# Mutations in a nanobody designed against a bacterial acetyltransferase-like enzyme

Target, an acetyltransferase-like enzyme of the isoleucine patch superfamily: MKVANILRKLSWWYHAAKTLLFYRVFLKKCDGNFVIINPIIFTQQHCIIGKNVFIRNNARIEGVDHYEHTRFYPLIQIGENVSIEQNVHLTCADKIIIGSNTAIASNVTITDINHCYTDINLPPEKQPLQVNAVTIGTNCKIYNNAVILPGTILGTHNIVGANSVVSGVFPDYCVIAGAPAKIVKRHNPSTKNWEKVNQSGEFIN

Starting nanobody (VHH): QVQLVESGGGLVQAGGSLRLSCAASGFTISTNNMAWYRQAPGKEREWVAAIAASGSYTKYADSVKGRFTISRDNAKNTVYLQMNSLKPEDTAVYYCYVYGVKPYWGQGTQVTVSA

Structure prediction before any mutation:
Amino acid sequence: MKVANILRKLSWWYHAAKTLLFYRVFLKKCDGNFVIINPIIFTQQHCIIGKNVFIRNNARIEGVDHYEHTRFYPLIQIGENVSIEQNVHLTCADKIIIGSNTAIASNVTITDINHCYTDINLPPEKQPLQVNAVTIGTNCKIYNNAVILPGTILGTHNIVGANSVVSGVFPDYCVIAGAPAKIVKRHNPSTKNWEKVNQSGEFIN
Amino acid sequence: QVQLVESGGGLVQAGGSLRLSCAASGFTISTNNMAWYRQAPGKEREWVAAIAASGSYTKYADSVKGRFTISRDNAKNTVYLQMNSLKPEDTAVYYCYVYGVKPYWGQGTQVTVSA
């Protein structure tokens, strides 16, 4: 075994130990094998983490439990076998679920928080939060720099293209891309193929 | 352990109403987004409606908007689907669904709408 390989294994073991001693201690629940590397913000008390979860460098995993004069009860649930790459930012005031076996690429943003903006007499930052839970289903792949907006529900096995801005409810087995994101392909159970769809999400003949 | 049991299906004439129930056991629904799906013979399973854990928002498929209402009763650990102005096209097996790190399906309840 090369020295570089040994050093990588020692570094991994160091981060695993650091997670066990410092980051796992105040988790709401953790089901096993969890490693997080040097998070920027990690509110462990708001998180339930499944087994075999790996969160790479500089993540922001933040439950927001108060804003102005309003108290929130955030819950961040991460399923088993979830991987989260570098610089992922997750902010939660109600609930964010990441389903099992989902992979989230680097620089992805996920939030269930927005500001009211409709009162033209106040800056948006001084208006109350609008909070709508986010669900990312099982077996999803969310590519680099995607933004998952409040109220988004992704079904099972959804693929979100890089640089997409996603809002709305998406059924199972969709490829989703764009800003604003739309369904661009779906698995057709009749043909057993992944086929293009129109803007309404219907198969094109 | 985790179970979703649908009930309230049956045969109804067009224009009629049915109320489906989904009783959950092995977990509490109070912290989970819930949904109803349906599957007509020979067709893909389609999403019908979803309700947030808080109850603060609901969302409906265009085909049922204005006719169907999803609701929840956390004390009874139950989700409902009130179906009004039923059409023959609504004939399907209706499934309760819980979003989560591991989603679960109910066994389904048959709804048949006759002309």

The site spans strands and adjoining loops of the target. The binder's CDR1 lies against target K95 and T135, CDR2 against target G151 and V169, and CDR3 against target Q77 to E80, S100, T135 and I153. Both chains are numbered sequentially, without an antibody numbering scheme.

Nothing here is measured: the structures and the effects of mutations are all computational predictions. Each variant is compared with the parent sequence, the best design up to that point.

## 1. A50→F and V101→Q

Binder A50, in CDR2, has no consistent target contact. V101, in CDR3, rests against target Q77, I78 and G79 and hydrogen-bonds through its backbone to target S100.

Predicted binding is greatly reduced, and both mutations are dropped. The variant cannot be placed reliably on the target. A polar glutamine may fit poorly in the valine's place, or the bulky phenylalanine may disturb the binder, but the two effects cannot be separated.

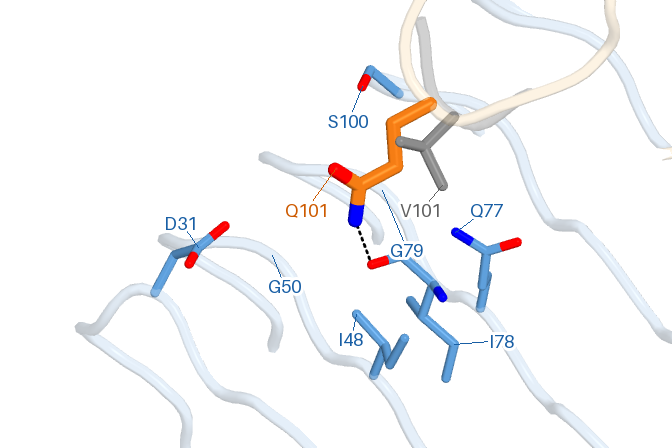
V101→Q near target Q77, I78, G79 and S100, with the old side chain in gray, the new one in orange and target residues in blue. Throughout, dashed lines are the polar contacts of just the one model drawn; the text counts only contacts that most of the models share.

## 2. Y99→S

Binder Y99, in CDR3, lies against target T135 and I153.

The serine variant is a far poorer predicted binder, so tyrosine stays. No dependable binding orientation emerges. Serine is probably too small to cover the nonpolar surface that the isoleucine and the threonine methyl group offer to the ring.

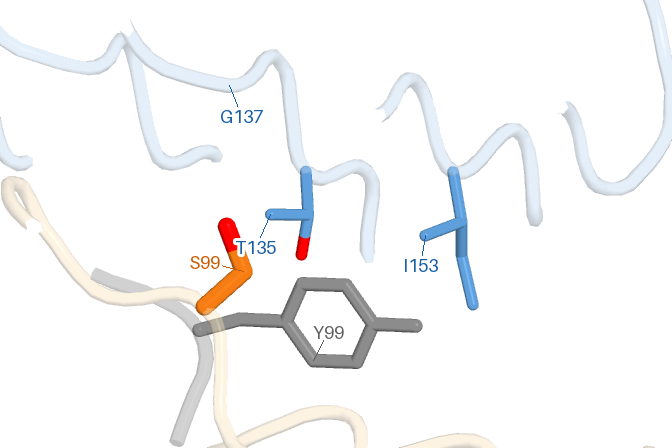
Y99→S with target T135, G137 and I153.

## 3. N32→Y

In CDR1, binder N32 only grazes target K95.

Predicted binding is improved, and Y32 enters the parent sequence. The tyrosine hydrogen-bonds to target K95 and lies against both that lysine and target I97. Its greater reach likely helps, offering a ring to the strand's hydrocarbon surface and a hydroxyl to polar partners.

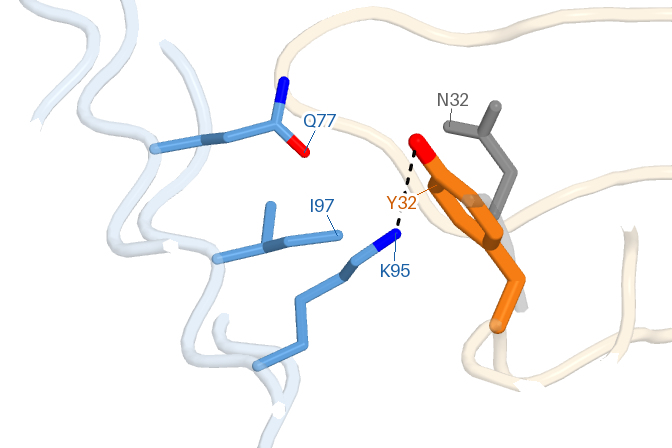
N32→Y with target Q77, K95 and I97.

## 4. Y57→I

Binder Y57, in CDR2, sits against target loop residues G151 and V169.

This variant is a better predicted binder and becomes the parent sequence. I57 makes only faint contact with the same residues, so the contacts do not explain the gain. A smaller side chain may let the rest of the interface settle more easily.

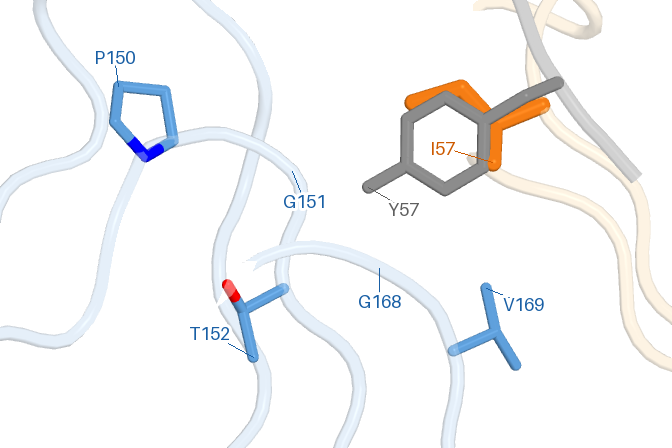
Y57→I beside target P150, G151 and V169.

## 5. N33→S

Binder N33, in CDR1, hydrogen-bonds to target T135 and contacts target I153.

Predicted binding is essentially unchanged, and the parent sequence keeps N33. Serine retains the contact with target I153 but loses the hydrogen bond, which suggests that this bond contributes little on balance.

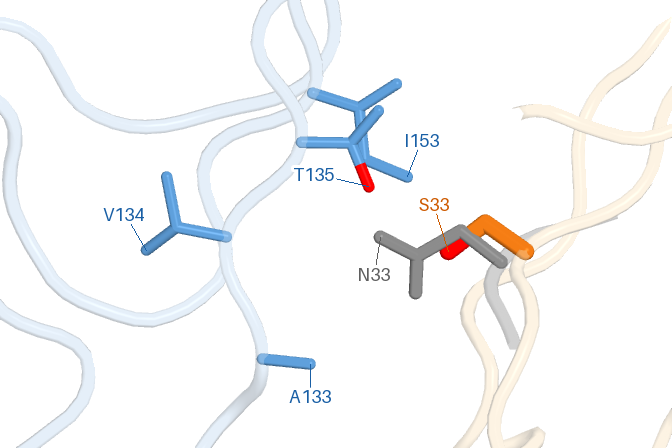
N33→S with target A133, V134, T135 and I153.

## 6. I51→L

Binder I51 belongs to CDR2 but makes no lasting contact with the target.

Leucine gives a poorer predicted binder and is not kept. L51 is also out of contact, yet elsewhere binder T31 loses its hydrogen bond to target K95, and binder K102 loses its salt bridge and packing with target E80. The altered side-chain shape may act indirectly, by shifting how the loops are supported.

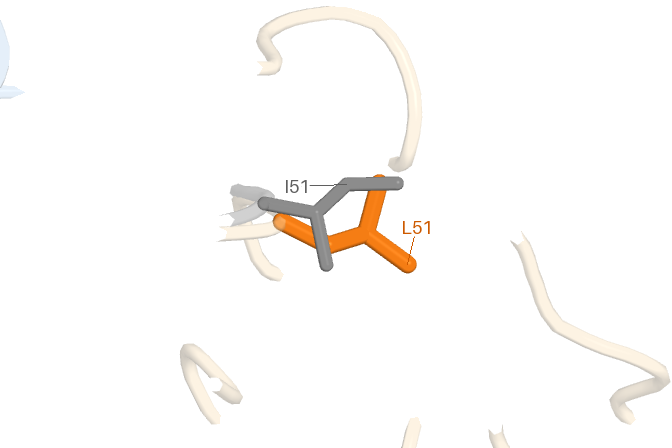
I51→L, with no target residue near enough to be drawn.

## 7. N33→A

The parent sequence still has N33, hydrogen-bonded to target T135 and in contact with target I153.

With alanine, predicted binding is improved, and A33 is carried forward. It keeps only the contact with target I153, while binder Y32 loses its hydrogen bond and packing with target K95. Since serine brings no gain, small size alone seems insufficient. A methyl group probably suits the isoleucine better than a polar group that must shed water.

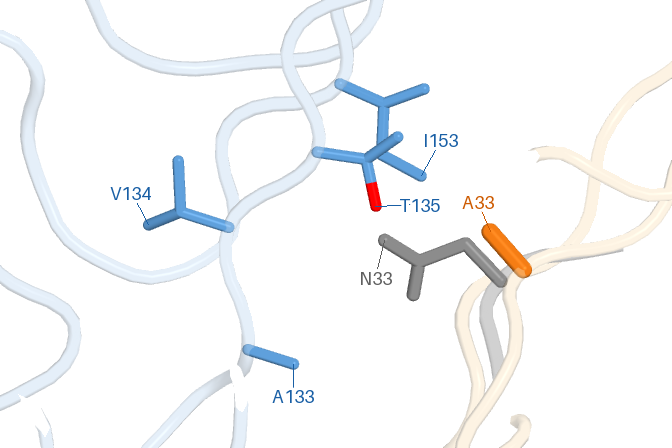
N33→A with target A133, V134, T135 and I153.

## 8. A52→G and S54→N

Both binder residues are in CDR2, where A52 brushes target I153 and S54 just reaches target N132.

The double variant is a better predicted binder, and both mutations join the parent sequence. G52 remains marginally in touch with target I153, and N54 lightly contacts target V131 and N132. Binder S56 gains a hydrogen bond to target N132. A small rearrangement of the loop may account for the improvement, though neither mutation can be credited alone.

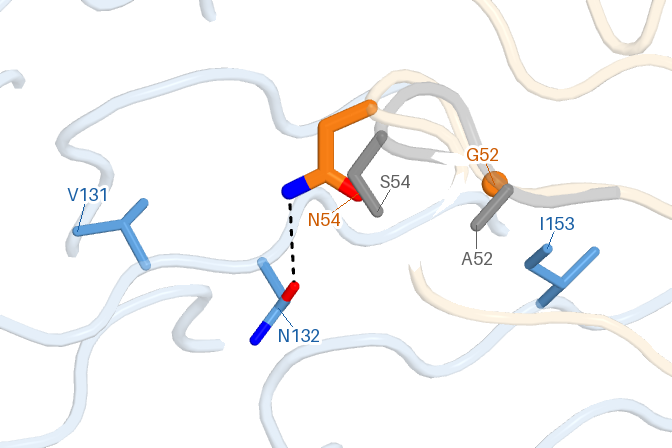
A52→G and S54→N with target V131, N132 and I153.

## 9. K102→D

Binder K102, in CDR3, forms a salt bridge with target E80 in the starting design, but in the current parent sequence it only skims target E80, S100 and T138.

Predicted binding is sharply reduced, and lysine is retained. D102 keeps just a slight contact with target T138. A negative charge near target E80 may be unfavorable with the loop in its present form, although such light contacts do not explain the size of the loss.

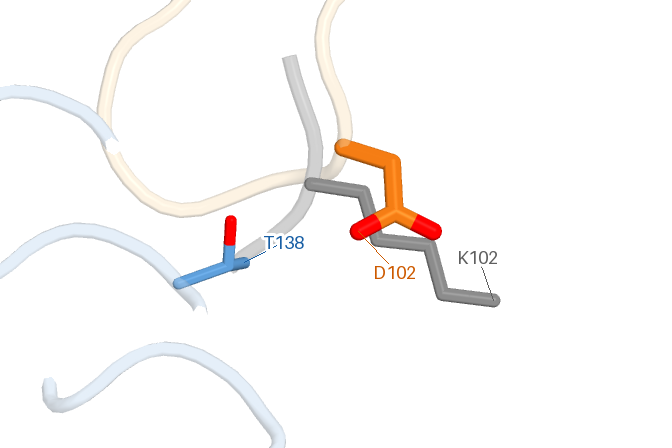
K102→D near target T138, with the old binder superimposed on the new pose.

## 10. Y32→L

At this stage binder Y32 hydrogen-bonds to target Q77 and lies against target I97.

The result is a poorer predicted binder, so Y32 remains. Leucine makes only glancing contact with target K95 and I97, and a regained hydrogen bond from binder T31 to target K95 does not compensate. Hydrophobicity alone appears insufficient here, as leucine lacks tyrosine's reach, flat ring and hydroxyl.

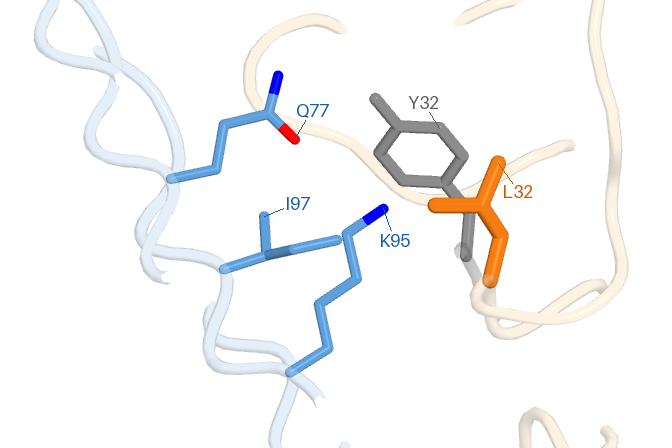
Y32→L with target Q77, K95 and I97.

## 11. T28→S and V101→P

Binder T28, in CDR1, has no stable target contact. Binder V101 rests on target Q77 and G79, with its backbone hydrogen-bonded to target S100.

Predicted binding stays about level, and neither mutation is adopted. S28 likewise has no stable contact. P101 loses target G79 but preserves the interactions with target Q77 and S100. Proline has no backbone NH, so the bonding presumably runs through its carbonyl oxygen.

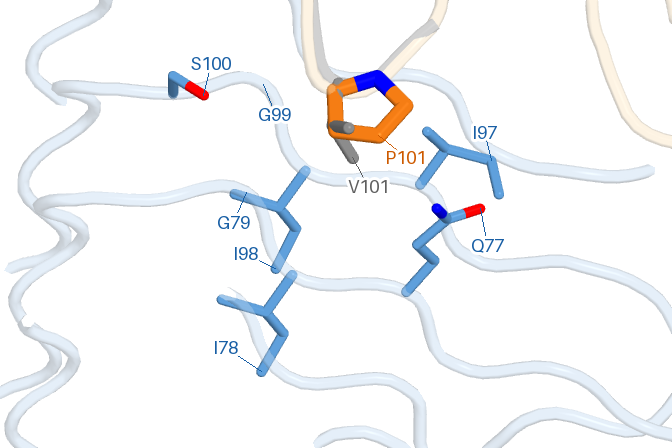
V101→P among target Q77, G79, I97 and S100.

## 12. V101→P and K102→D

These mutations are adjacent in CDR3, where binder V101 engages target Q77, G79 and S100, and binder K102 lightly touches target E80, S100 and T138.

Together they leave predicted binding about unchanged, and the parent sequence stands. P101 holds its interactions with target Q77 and S100. D102 sits close to the like-charged target E80 but hydrogen-bonds to target S100, and binder P103 gains contact with target T138. The large penalty of aspartate alone is absent, perhaps because proline sets the loop so that the new contacts offset the repulsion.

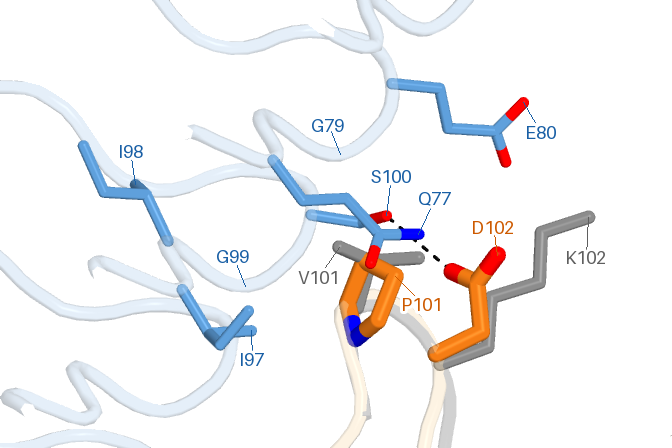
V101→P and K102→D with target Q77, G79, E80 and S100.

## 13. V101→P

Here the only residue replaced is binder V101, the partner of target Q77, G79 and S100.

The variant is neither a better nor a poorer predicted binder, and valine is kept. Proline again preserves the contact with target Q77 and the backbone bonding to target S100, so the contact with target G79 seems dispensable. Because proline is neutral alone, its effect in variant 12 looks like coupling between neighbors rather than an independent gain.

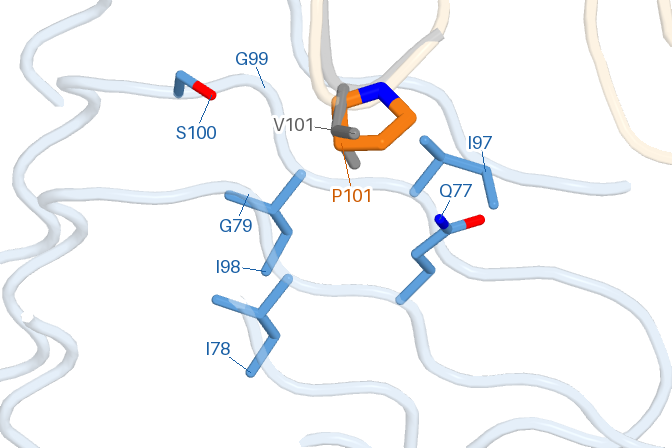
V101→P with target Q77 to G79 and I97 to S100.

## 14. T31→N

Binder T31, in CDR1, leans on target K95.

There is no appreciable change in predicted binding, and the mutation is not carried forward. N31 contacts target L75 as well as K95. The added contact apparently brings little, possibly because a polar amide is an indifferent partner for leucine.

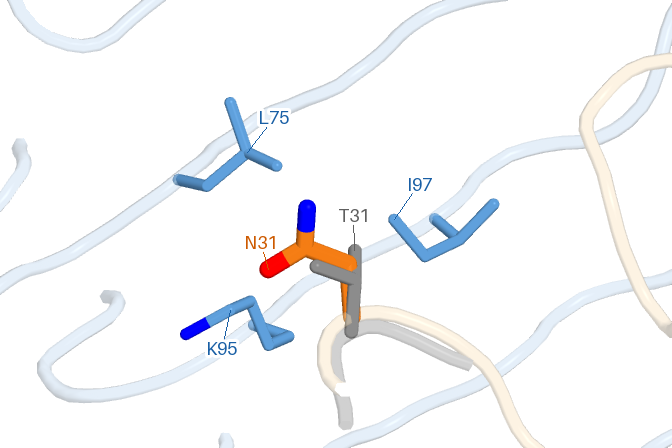
T31→N with target L75, K95 and I97.

## 15. K59→I and Y99→M

Binder K59, in CDR2, lies against target V169, while Y99, in CDR3, covers target T135 and I153.

This pair makes a much poorer predicted binder and is discarded. Both new side chains keep the same partners. Binder S56 loses its hydrogen bond to target N132, while binder T31 and Y32 gain interactions with target K95. These changes do not readily explain so large a loss. Flexible methionine may be a poor substitute for the ring, consistent with variant 2, but K59→I could also be responsible.

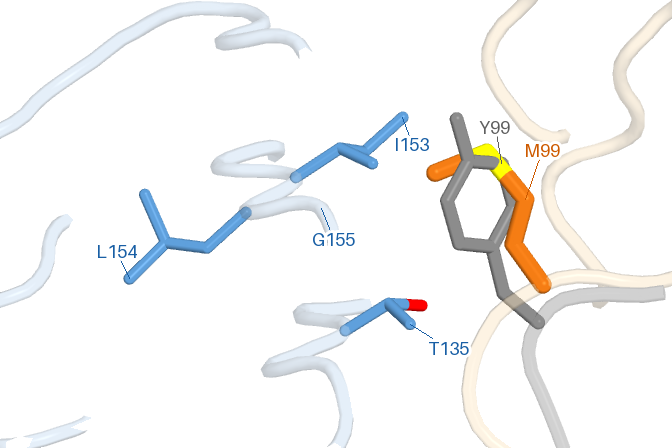
Y99→M with target T135, I153, L154 and G155.

## Final design

The best sequence is that of variant 8: QVQLVESGGGLVQAGGSLRLSCAASGFTISTYAMAWYRQAPGKEREWVAAIGANGSITKYADSVKGRFTISRDNAKNTVYLQMNSLKPEDTAVYYCYVYGVKPYWGQGTQVTVSA

It carries N32→Y, N33→A, A52→G, S54→N and Y57→I. It is a far better predicted binder than the starting nanobody, and its interface is modelled with confidence. The binder's framework also takes part: Y37 hydrogen-bonds to target D172, E44 contacts target P189, and D62 lies near the like-charged target E202.

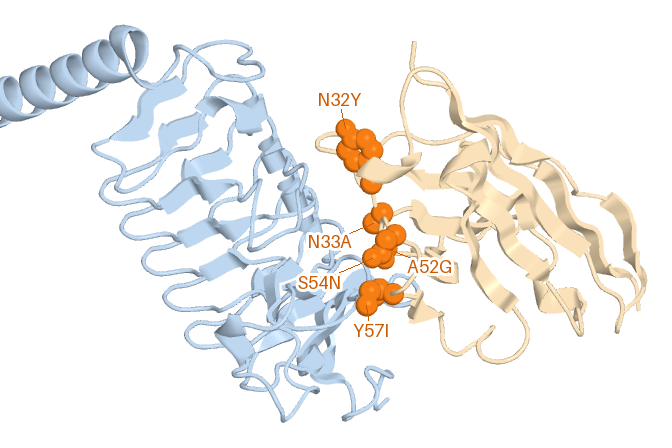
The final complex, with the target in pale blue, the binder in pale orange and the side chains that differ from the start as orange spheres.

## What the target wants from a binder

The predictions favor tyrosine at binder position 32, reaching target Q77 and I97, and at position 99, covering target T135 and I153. Beside the same I153, binder position 33 does best with small, nonpolar alanine, even at the cost of a hydrogen bond. Binder position 101 accepts valine or proline, both of which contact target Q77 and present their backbone to target S100. In CDR2, the predictions favor isoleucine over tyrosine at 57, and G52 with N54, a pair accompanied by a hydrogen bond from binder S56 to target N132.

They disfavor serine at binder position 99, leucine at 32 or at the noncontacting 51, and aspartate at 102 unless proline precedes it. The pairs A50→F with V101→Q and K59→I with Y99→M are also best avoided, although neither loss can be assigned to a single mutation.